Client: The target is a ParB-like nuclease domain-containing protein from Burkholderiaceae, possibly just one domain of it, and the binder is a nanobody.

Target sequence: MNCPLVDDDTIQAYARAVIEAEGFAAFRPTAPAYRYAVAGLSSERFPPERLHTLPIAEIEPPLRDVGVALFPRAKRILDGMLRGDALPPIYLELLPEIPGPYRYRTTDGFHRFHLSRVLSFSQIPAIVWLSFE

Starting nanobody: QVQLQESGGGLVQAGGSLRLSCKASGIIFSLFVMTWYRQAPGKERELVALIGKNGAIITVDSVKGRFTISRDNVQNTVYLEMNNLKPEDTAVYYCNADDVRADENYWGQGTQVTVSS

Backbone model:
């Protein structure tokens, strides 16, 4: 893909175009976030304080690689969200204390972020990597 | 009242070209991401091409290199230049305008493109 810089408004419109093309435009969430599972995880590896359901509005939207990857994988994720399948949480890191609207940045789960937002979920299941608490 | 009016469709032979236009009224056009979709009989509507507010373009692989989307913010018009047309491009083509921040989304009525072999 040739890369003029893609802004977040364009990515959101693209995600909306994807859900339209896959037949999900009428989807309305019945919970704040998609259903998640953390299969096989121990509290030592994923202690409860790292697993949260967090407001999507506090997460910096990922801007790179979305146009390349979103379309081929979107149907599988959307079908899972519609059926209420347990999907993995996304991974976040805490952003530094700097003026701005975001507290977190996504390090993994870009597709689940963009699809959750465009489907009008208010929150997203996430694991936050912290150096300390 | 918001209106999106597509034009430029018609019957064309395979290998031919058409230019679709979609003129918008009743919106602040420069705030909208503009998208062309198409729908063939018995099929779901599919994305063709999208152009963002800053001119960023996303085009689906099946038409890449043959179709070009562009916009004119002075004339409030988005275009789809279609070259080397194939019978599988036959569909009703729809214009969509989306301002995600304002939660505004509008559709045109569609224009028929028919490509004969």
């Amino acid at each position: 893909m040739n890369c003029p810089l893609v802004d977040d408004d364009t990515i959101q419109a693209y995600a909306r175009a994807v859900i339209e093309a896959e037949g999900f435009a009428a989807f309305r969430p019945t919970a704040p976030a998609y259903r998640y599972a953390v299969a096989g995880l121990s509290s030592e590896r994923f202690p409860p304080e790292r697993l949260h359901t967090l407001p999507i509005a506090e997460i910096e939207p990922p801007l790179r690689d979305v146009g390349v990857a979103l379309f081929p994988r979107a149907k599988r994720i959307l079908d899972g969200m519609l059926r209420g399948d347990a999907l993995p949480p996304i991974y976040l890191e805490l952003l530094p204390e700097i003026p701005g609207p975001y507290r977190y940045r996504t390090t993994d789960g870009f597709h689940r972020f963009h699809l959750s937002r465009v489907l009008s979920f208010s929150q997203i299941p996430a694991i936050v990597w912290l150096s300390f608490e | 009242q918001v209106q999106l009016q597509e034009s430029g469709g018609g019957l064309v032979q395979a290998g031919g070209s058409l230019r679709l236009s979609c003129k918008a009224s009743g919106i602040i056009f420069s705030l909208f991401v503009m998208t062309w979709y198409r729908q063939a009989p018995g099929k779901e509507r599919e994305l063709v091409a999208l152009i963002g507010k800053n001119g960023a373009i996303i085009t689906v692989d099946s038409v890449k290199g043959r179709f070009t989307i562009s916009r004119d913010n002075v004339q409030n018009t988005v275009y789809l230049e279609m070259n080397n047309l194939k019978p599988e491009d036959t569909a009703v083509y729809y214009c969509n305008a989306d301002d995600v921040r304002a939660d505004e989304n509008y559709w045109g009525q569609g224009t028929q493109v028919t490509v004969s072999s």

Where is the site?

Consultant: It lies mainly on the target's helix running from D9 to A21 and the preceding loop, P4 to D7. Numbering is sequential along each chain and follows no antibody scheme. Every structure and binding effect here is computed, not measured. Each design is compared with the template, the best one so far.

Client: What do the binder mutations R101A and D103Y, both in CDR3, do?

Consultant: They are predicted to impair binding. R101 forms a salt bridge with the target's D9, while D103 only grazes its R16. Both charges disappear, and the model cannot place the mutant reliably, so neither mutation can be singled out. The starting design stays the template.

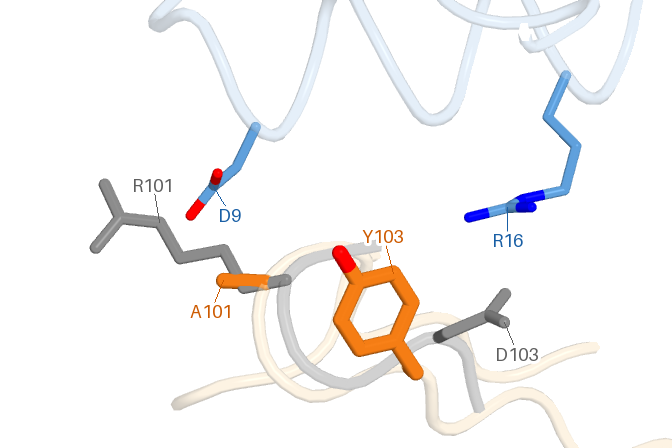
R101A and D103Y near target D9 and R16, with old side chains gray, new ones orange and target residues blue. These views use one predicted model apiece and draw its polar contacts as dashes; the text goes by what most predictions agree on, which may be fewer bonds.

Client: And L50D in CDR2 with D98Y in CDR3?

Consultant: The calculation disfavors the pair. L50 rests against the target's A13 and Y14, and D98 pairs with its R16. No dependable pose emerges. Putting a charge on a nonpolar patch could be costly, but the salt bridge is removed at the same time.

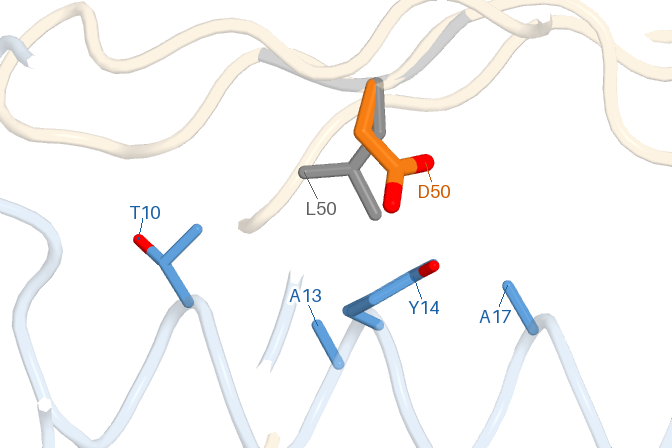
L50D laid onto the earlier design's pose, with target T10, A13, Y14 and A17.

Client: How about I58P in CDR2 with R101Y?

Consultant: That design is predicted to bind worse, and its position on the target is uncertain. I58 normally leans on the target's Y14, and proline could disturb both that contact and the local backbone. Tyrosine at 101 also lacks the charge that pairs with D9.

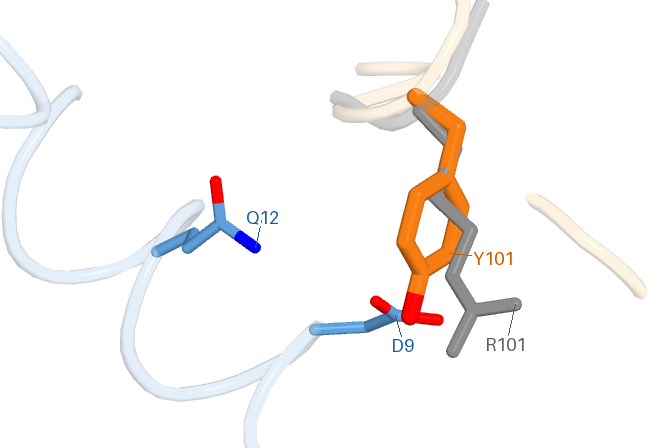
R101Y laid onto the earlier design's pose, with target D9 and Q12.

Client: What about G52A alone, in CDR2?

Consultant: It is less likely to bind, by the model. G52 just brushes the target's T10, and with alanine there is no trustworthy pose. There may be no room for a methyl group, or the loop may need a backbone shape that glycine adopts more easily.

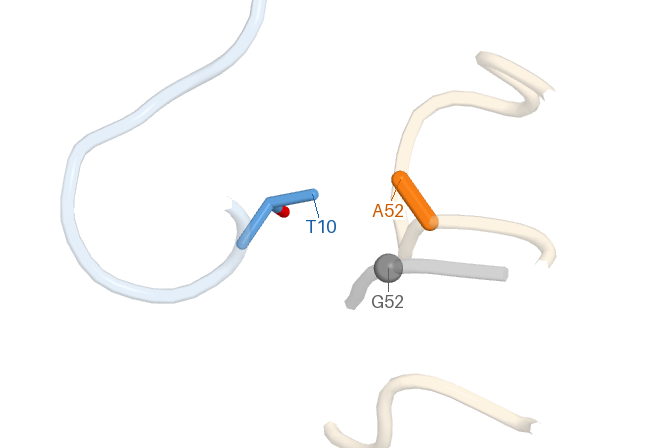
G52A beside target T10.

Client: And R101N alone?

Consultant: Predicted binding is about the same. Arginine's packing and salt bridge with the target's D9 give way to a hydrogen bond from asparagine to the same residue. A positive charge therefore seems dispensable here. The template is unchanged.

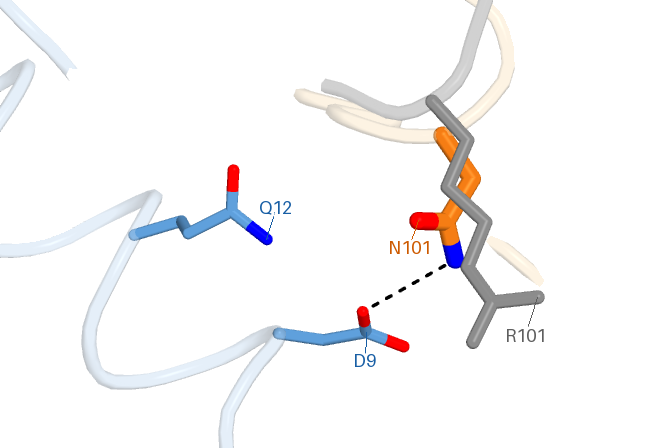
R101N with target D9 and Q12.

Client: What happens with G52T and N54R in CDR2?

Consultant: Together they are predicted to impair binding. In the template, N54 hydrogen-bonds to the backbone of the target's L5, and arginine may be too long to do so. Threonine adds bulk near T10, where even alanine is disfavored. With no reliable pose, both explanations are inferences.

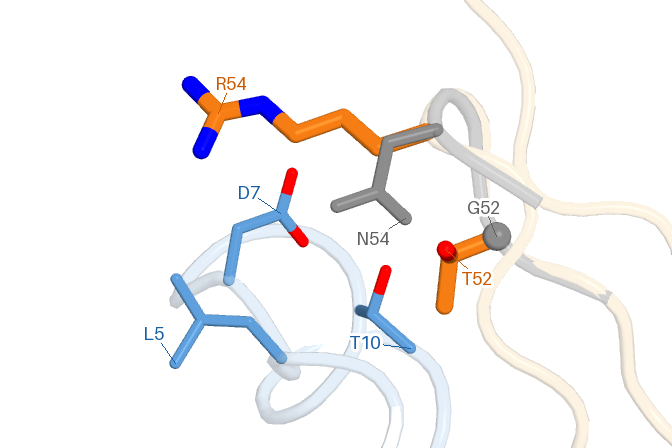
N54R and G52T laid onto the earlier design's pose, with target L5, D7 and T10.

Client: What of L50W with D98N?

Consultant: This design is disfavored by the calculation, which finds no convincing placement for it. Tryptophan may be too large for leucine's space against the target's A13 and Y14, and asparagine cannot keep the salt bridge to R16. Either could contribute, and neither is kept.

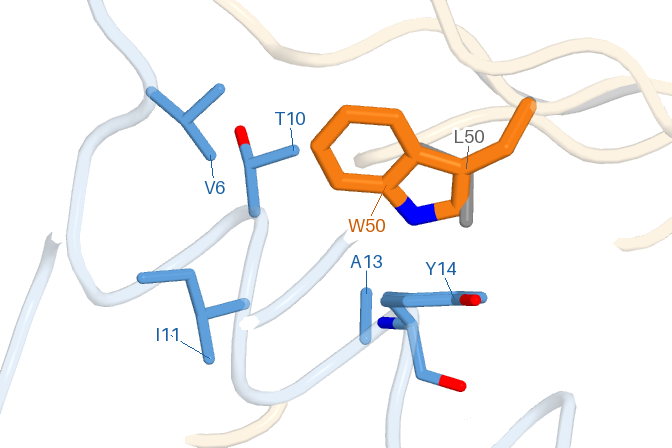
L50W laid onto the earlier design's pose, with target V6, T10, I11, A13 and Y14.

Client: And A56Y in CDR2 with D98Y?

Consultant: They are predicted to improve binding, and this becomes the template. A56 reaches only the target's V6, whereas Y56 spreads across P4, V6 and T10. Y98 trades the salt bridge for packing against A13 and R16, and the binder's V100 gains contact with D9.

Broader packing plausibly explains the gain, since a tyrosine ring can lie along both small nonpolar groups and arginine's long side chain. The credit cannot be divided, but D98Y is evidently acceptable in this company, unlike with L50D.

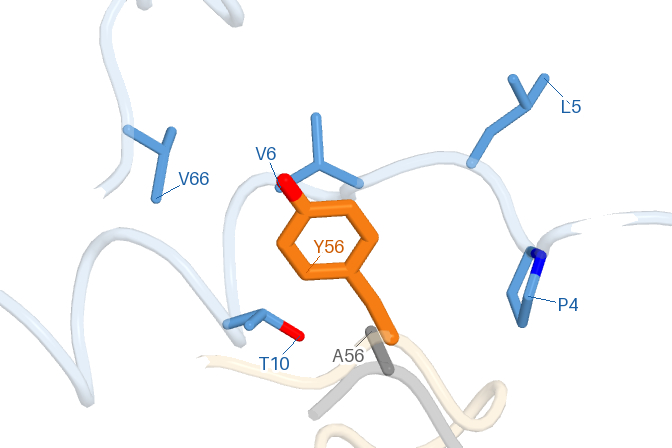
A56Y with target P4, L5, V6, T10 and V66.

Client: From that template, what does Y56G do?

Consultant: The mutant is predicted to bind worse. The ring's contacts with the target's P4, V6 and T10 shrink to faint touches on L5 and T10. The binder's I58 picks up V6, apparently without making up the loss. That supports a real role for Y56, which stays.

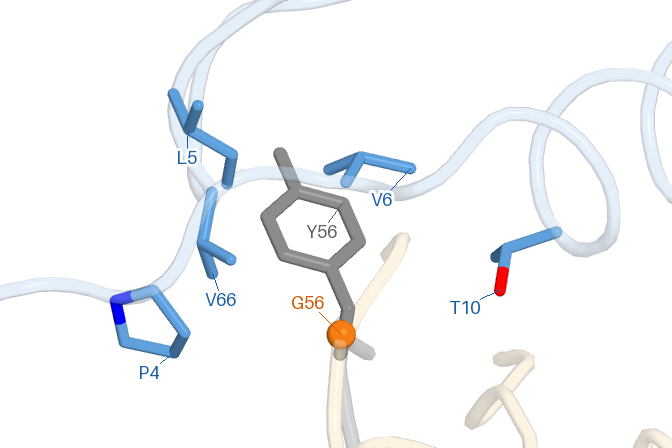
Y56G with target P4, L5, V6, T10 and V66.

Client: And K53R with Y56I, both in CDR2?

Consultant: The calculation strongly disfavors them and gives no dependable pose. K53 lies against the target's D9 and forms a salt bridge with it. Arginine keeps the charge but changes the geometry, while branched isoleucine may not cover P4, V6 and T10 as a flat ring does. Their effects cannot be separated.

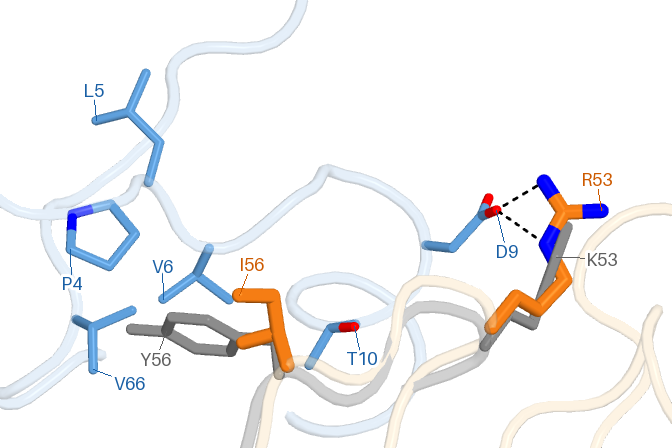
Y56I and K53R with target P4, L5, V6, D9, T10 and V66.

Client: What about V33S in CDR1?

Consultant: It is more likely to bind, by the model, so it joins the template. Valine sits against the target's A13, which serine hardly reaches. Elsewhere, the binder's N54 gains a hydrogen bond to D7 and its N105 gains one to E20, while V100 loses contact with D9. The smaller side chain may let the nanobody settle differently, making the benefit indirect.

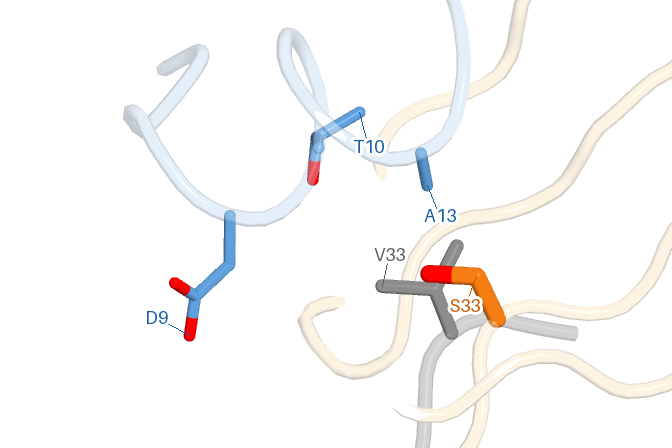
V33S with target D9, T10 and A13.

Client: And R101K with A102S in CDR3?

Consultant: This design is predicted to bind better and becomes the template. R101's salt bridge to the target's D9 disappears, K101 makes no lasting contact, and position 102 has none before or after. V100 does regain its contact with D9. These contacts do not really explain the gain, though a change in loop shape might.

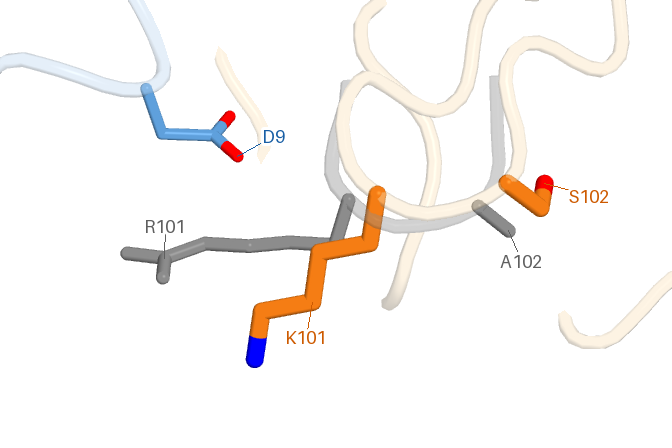
R101K and A102S with target D9.

Client: How do S33N and N54E fare?

Consultant: They are predicted to impair binding. N33 hydrogen-bonds to the target's D9 and presses on A13, both of which serine only skims. But E54 loses asparagine's hydrogen bonds to the L5 backbone and D7, and the binder's Y56 loses P4. Glutamate normally cannot donate a hydrogen bond and may repel D7, which could outweigh any gain at 33. The template stands.

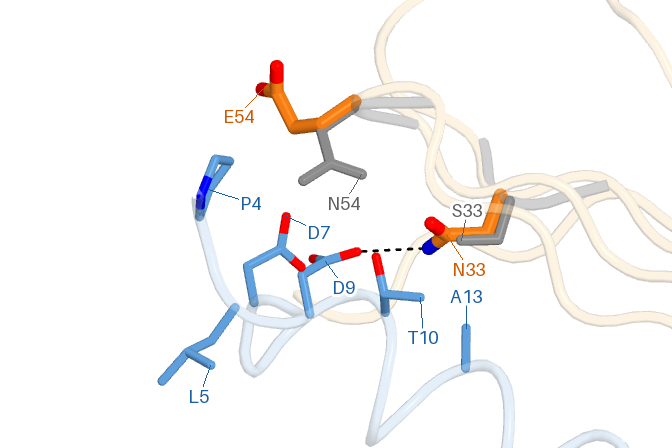
N54E and S33N with target P4, L5, D7, D9, T10 and A13.

Client: What about Y56F with Y98F?

Consultant: The pair is disfavored by the calculation. F56 covers the target's P4, L5, V6 and T10, just as Y56 does in the current template, and F98 still meets A13 and R16. The contacts therefore leave the result unexplained. Only the hydroxyls are removed, so at least one seems useful, and both tyrosines stay.

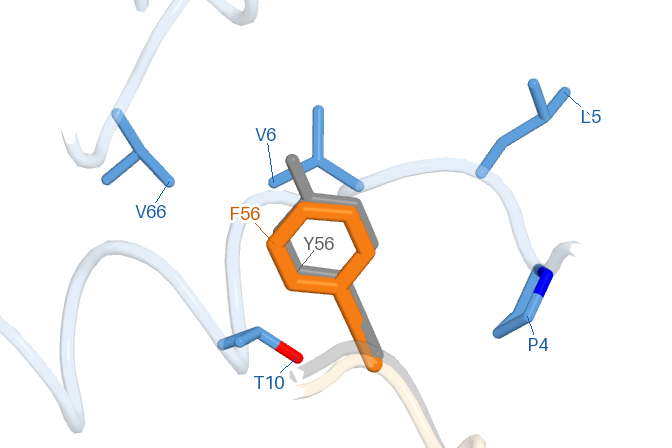
Y56F with target P4, L5, V6, T10 and V66.

Client: And T35L in CDR1 with V100Y in CDR3?

Consultant: That design is predicted to bind far worse. V100 fits against the target's D9, Q12 and A13, but tyrosine keeps only Q12. Position 35 shifts from a light touch on A17 to one on A13. The binder's framework Y37 also loses its hydrogen bond to the A17 backbone and its packing with E20 and A21. Extra bulk at either position may push the nanobody off its seat along the helix.

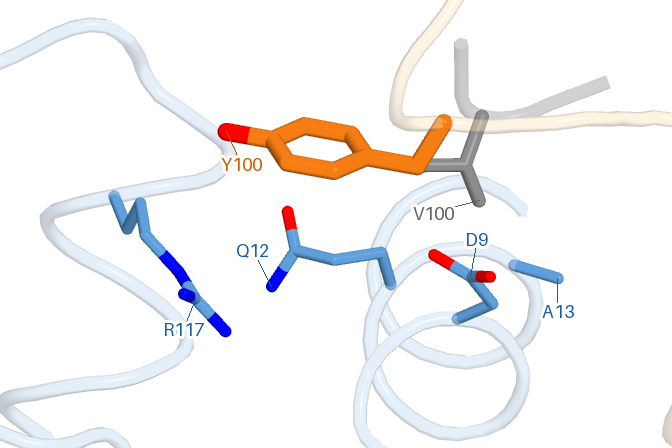
V100Y with target D9, Q12, A13 and R117.

Client: What does L50A do alone?

Consultant: It is predicted to impair binding severely, and the model no longer settles on a pose. Alanine is probably too short to fill leucine's place against the target's A13 and Y14. This isolates position 50 as important and, with the earlier designs carrying aspartate or tryptophan, suggests a need for a medium-sized nonpolar side chain.

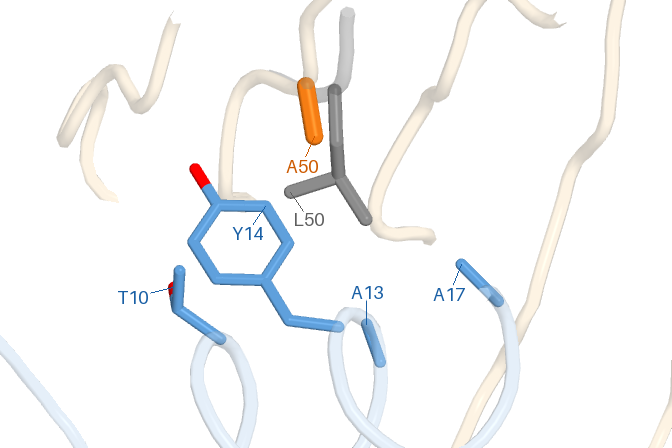
L50A with target T10, A13, Y14 and A17.

Client: And Y56W?

Consultant: It is much less likely to bind, by the model. Tryptophan contacts the same target residues, P4, L5, V6 and T10, but the binder's N54 loses its hydrogen bond to the L5 backbone. The larger ring may displace the neighboring loop, although that loss may not account for the whole drop. Y56 stays.

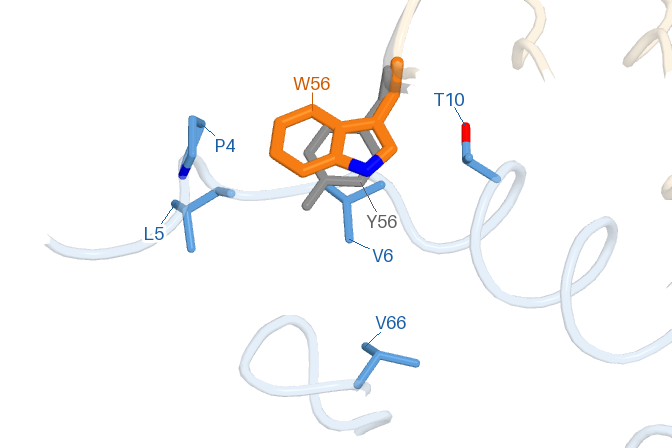
Y56W with target P4, L5, V6, T10 and V66.

Client: Which design is best overall?

Consultant: The one carrying V33S, A56Y, D98Y, R101K and A102S. It is predicted to bind far better than the start, with moderate confidence in the modelled interface.

Final sequence: QVQLQESGGGLVQAGGSLRLSCKASGIIFSLFSMTWYRQAPGKERELVALIGKNGYIITVDSVKGRFTISRDNVQNTVYLEMNNLKPEDTAVYYCNAYDVKSDENYWGQGTQVTVSS

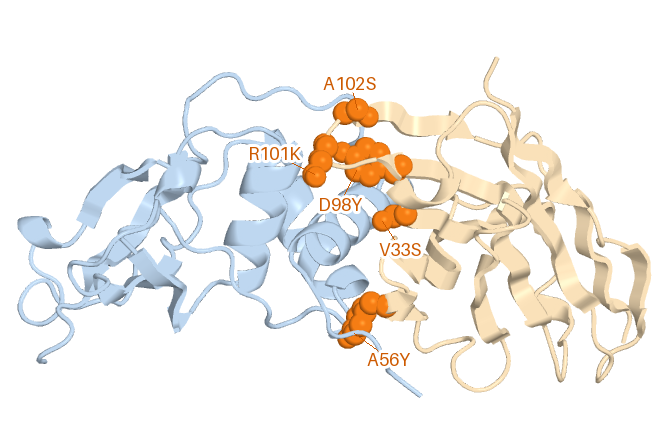
The whole final complex, with the target pale blue, the binder pale orange and side chains that differ from the start as orange spheres.

Client: So what does this target want from a binder?

Consultant: The predictions favor close, well-sized packing along its helix. Binder L50 against A13 and Y14 is the clearest case, flanked by L47 and I58. Y98 lies against A13 and R16, and compact V100 against D9, Q12 and A13. Y37, R45, N105 and W107 gather around the target's E20, although none of these is varied.

At the target's loop, the predictions favor tyrosine at binder position 56, next to N54 bonding with L5 and D7. K53 supplies the salt bridge to D9, while those from positions 98 and 101 appear dispensable. Small residues are favored at 33 and 52, namely serine and glycine.

The single mutations argue against shrinking L50, enlarging G52, or putting glycine or tryptophan at 56. Less certainly, because the evidence comes from pairs, the predictions also disfavor an acid at 50 or 54, added bulk at 35, 50 or 100, and removing both hydroxyls from Y56 and Y98.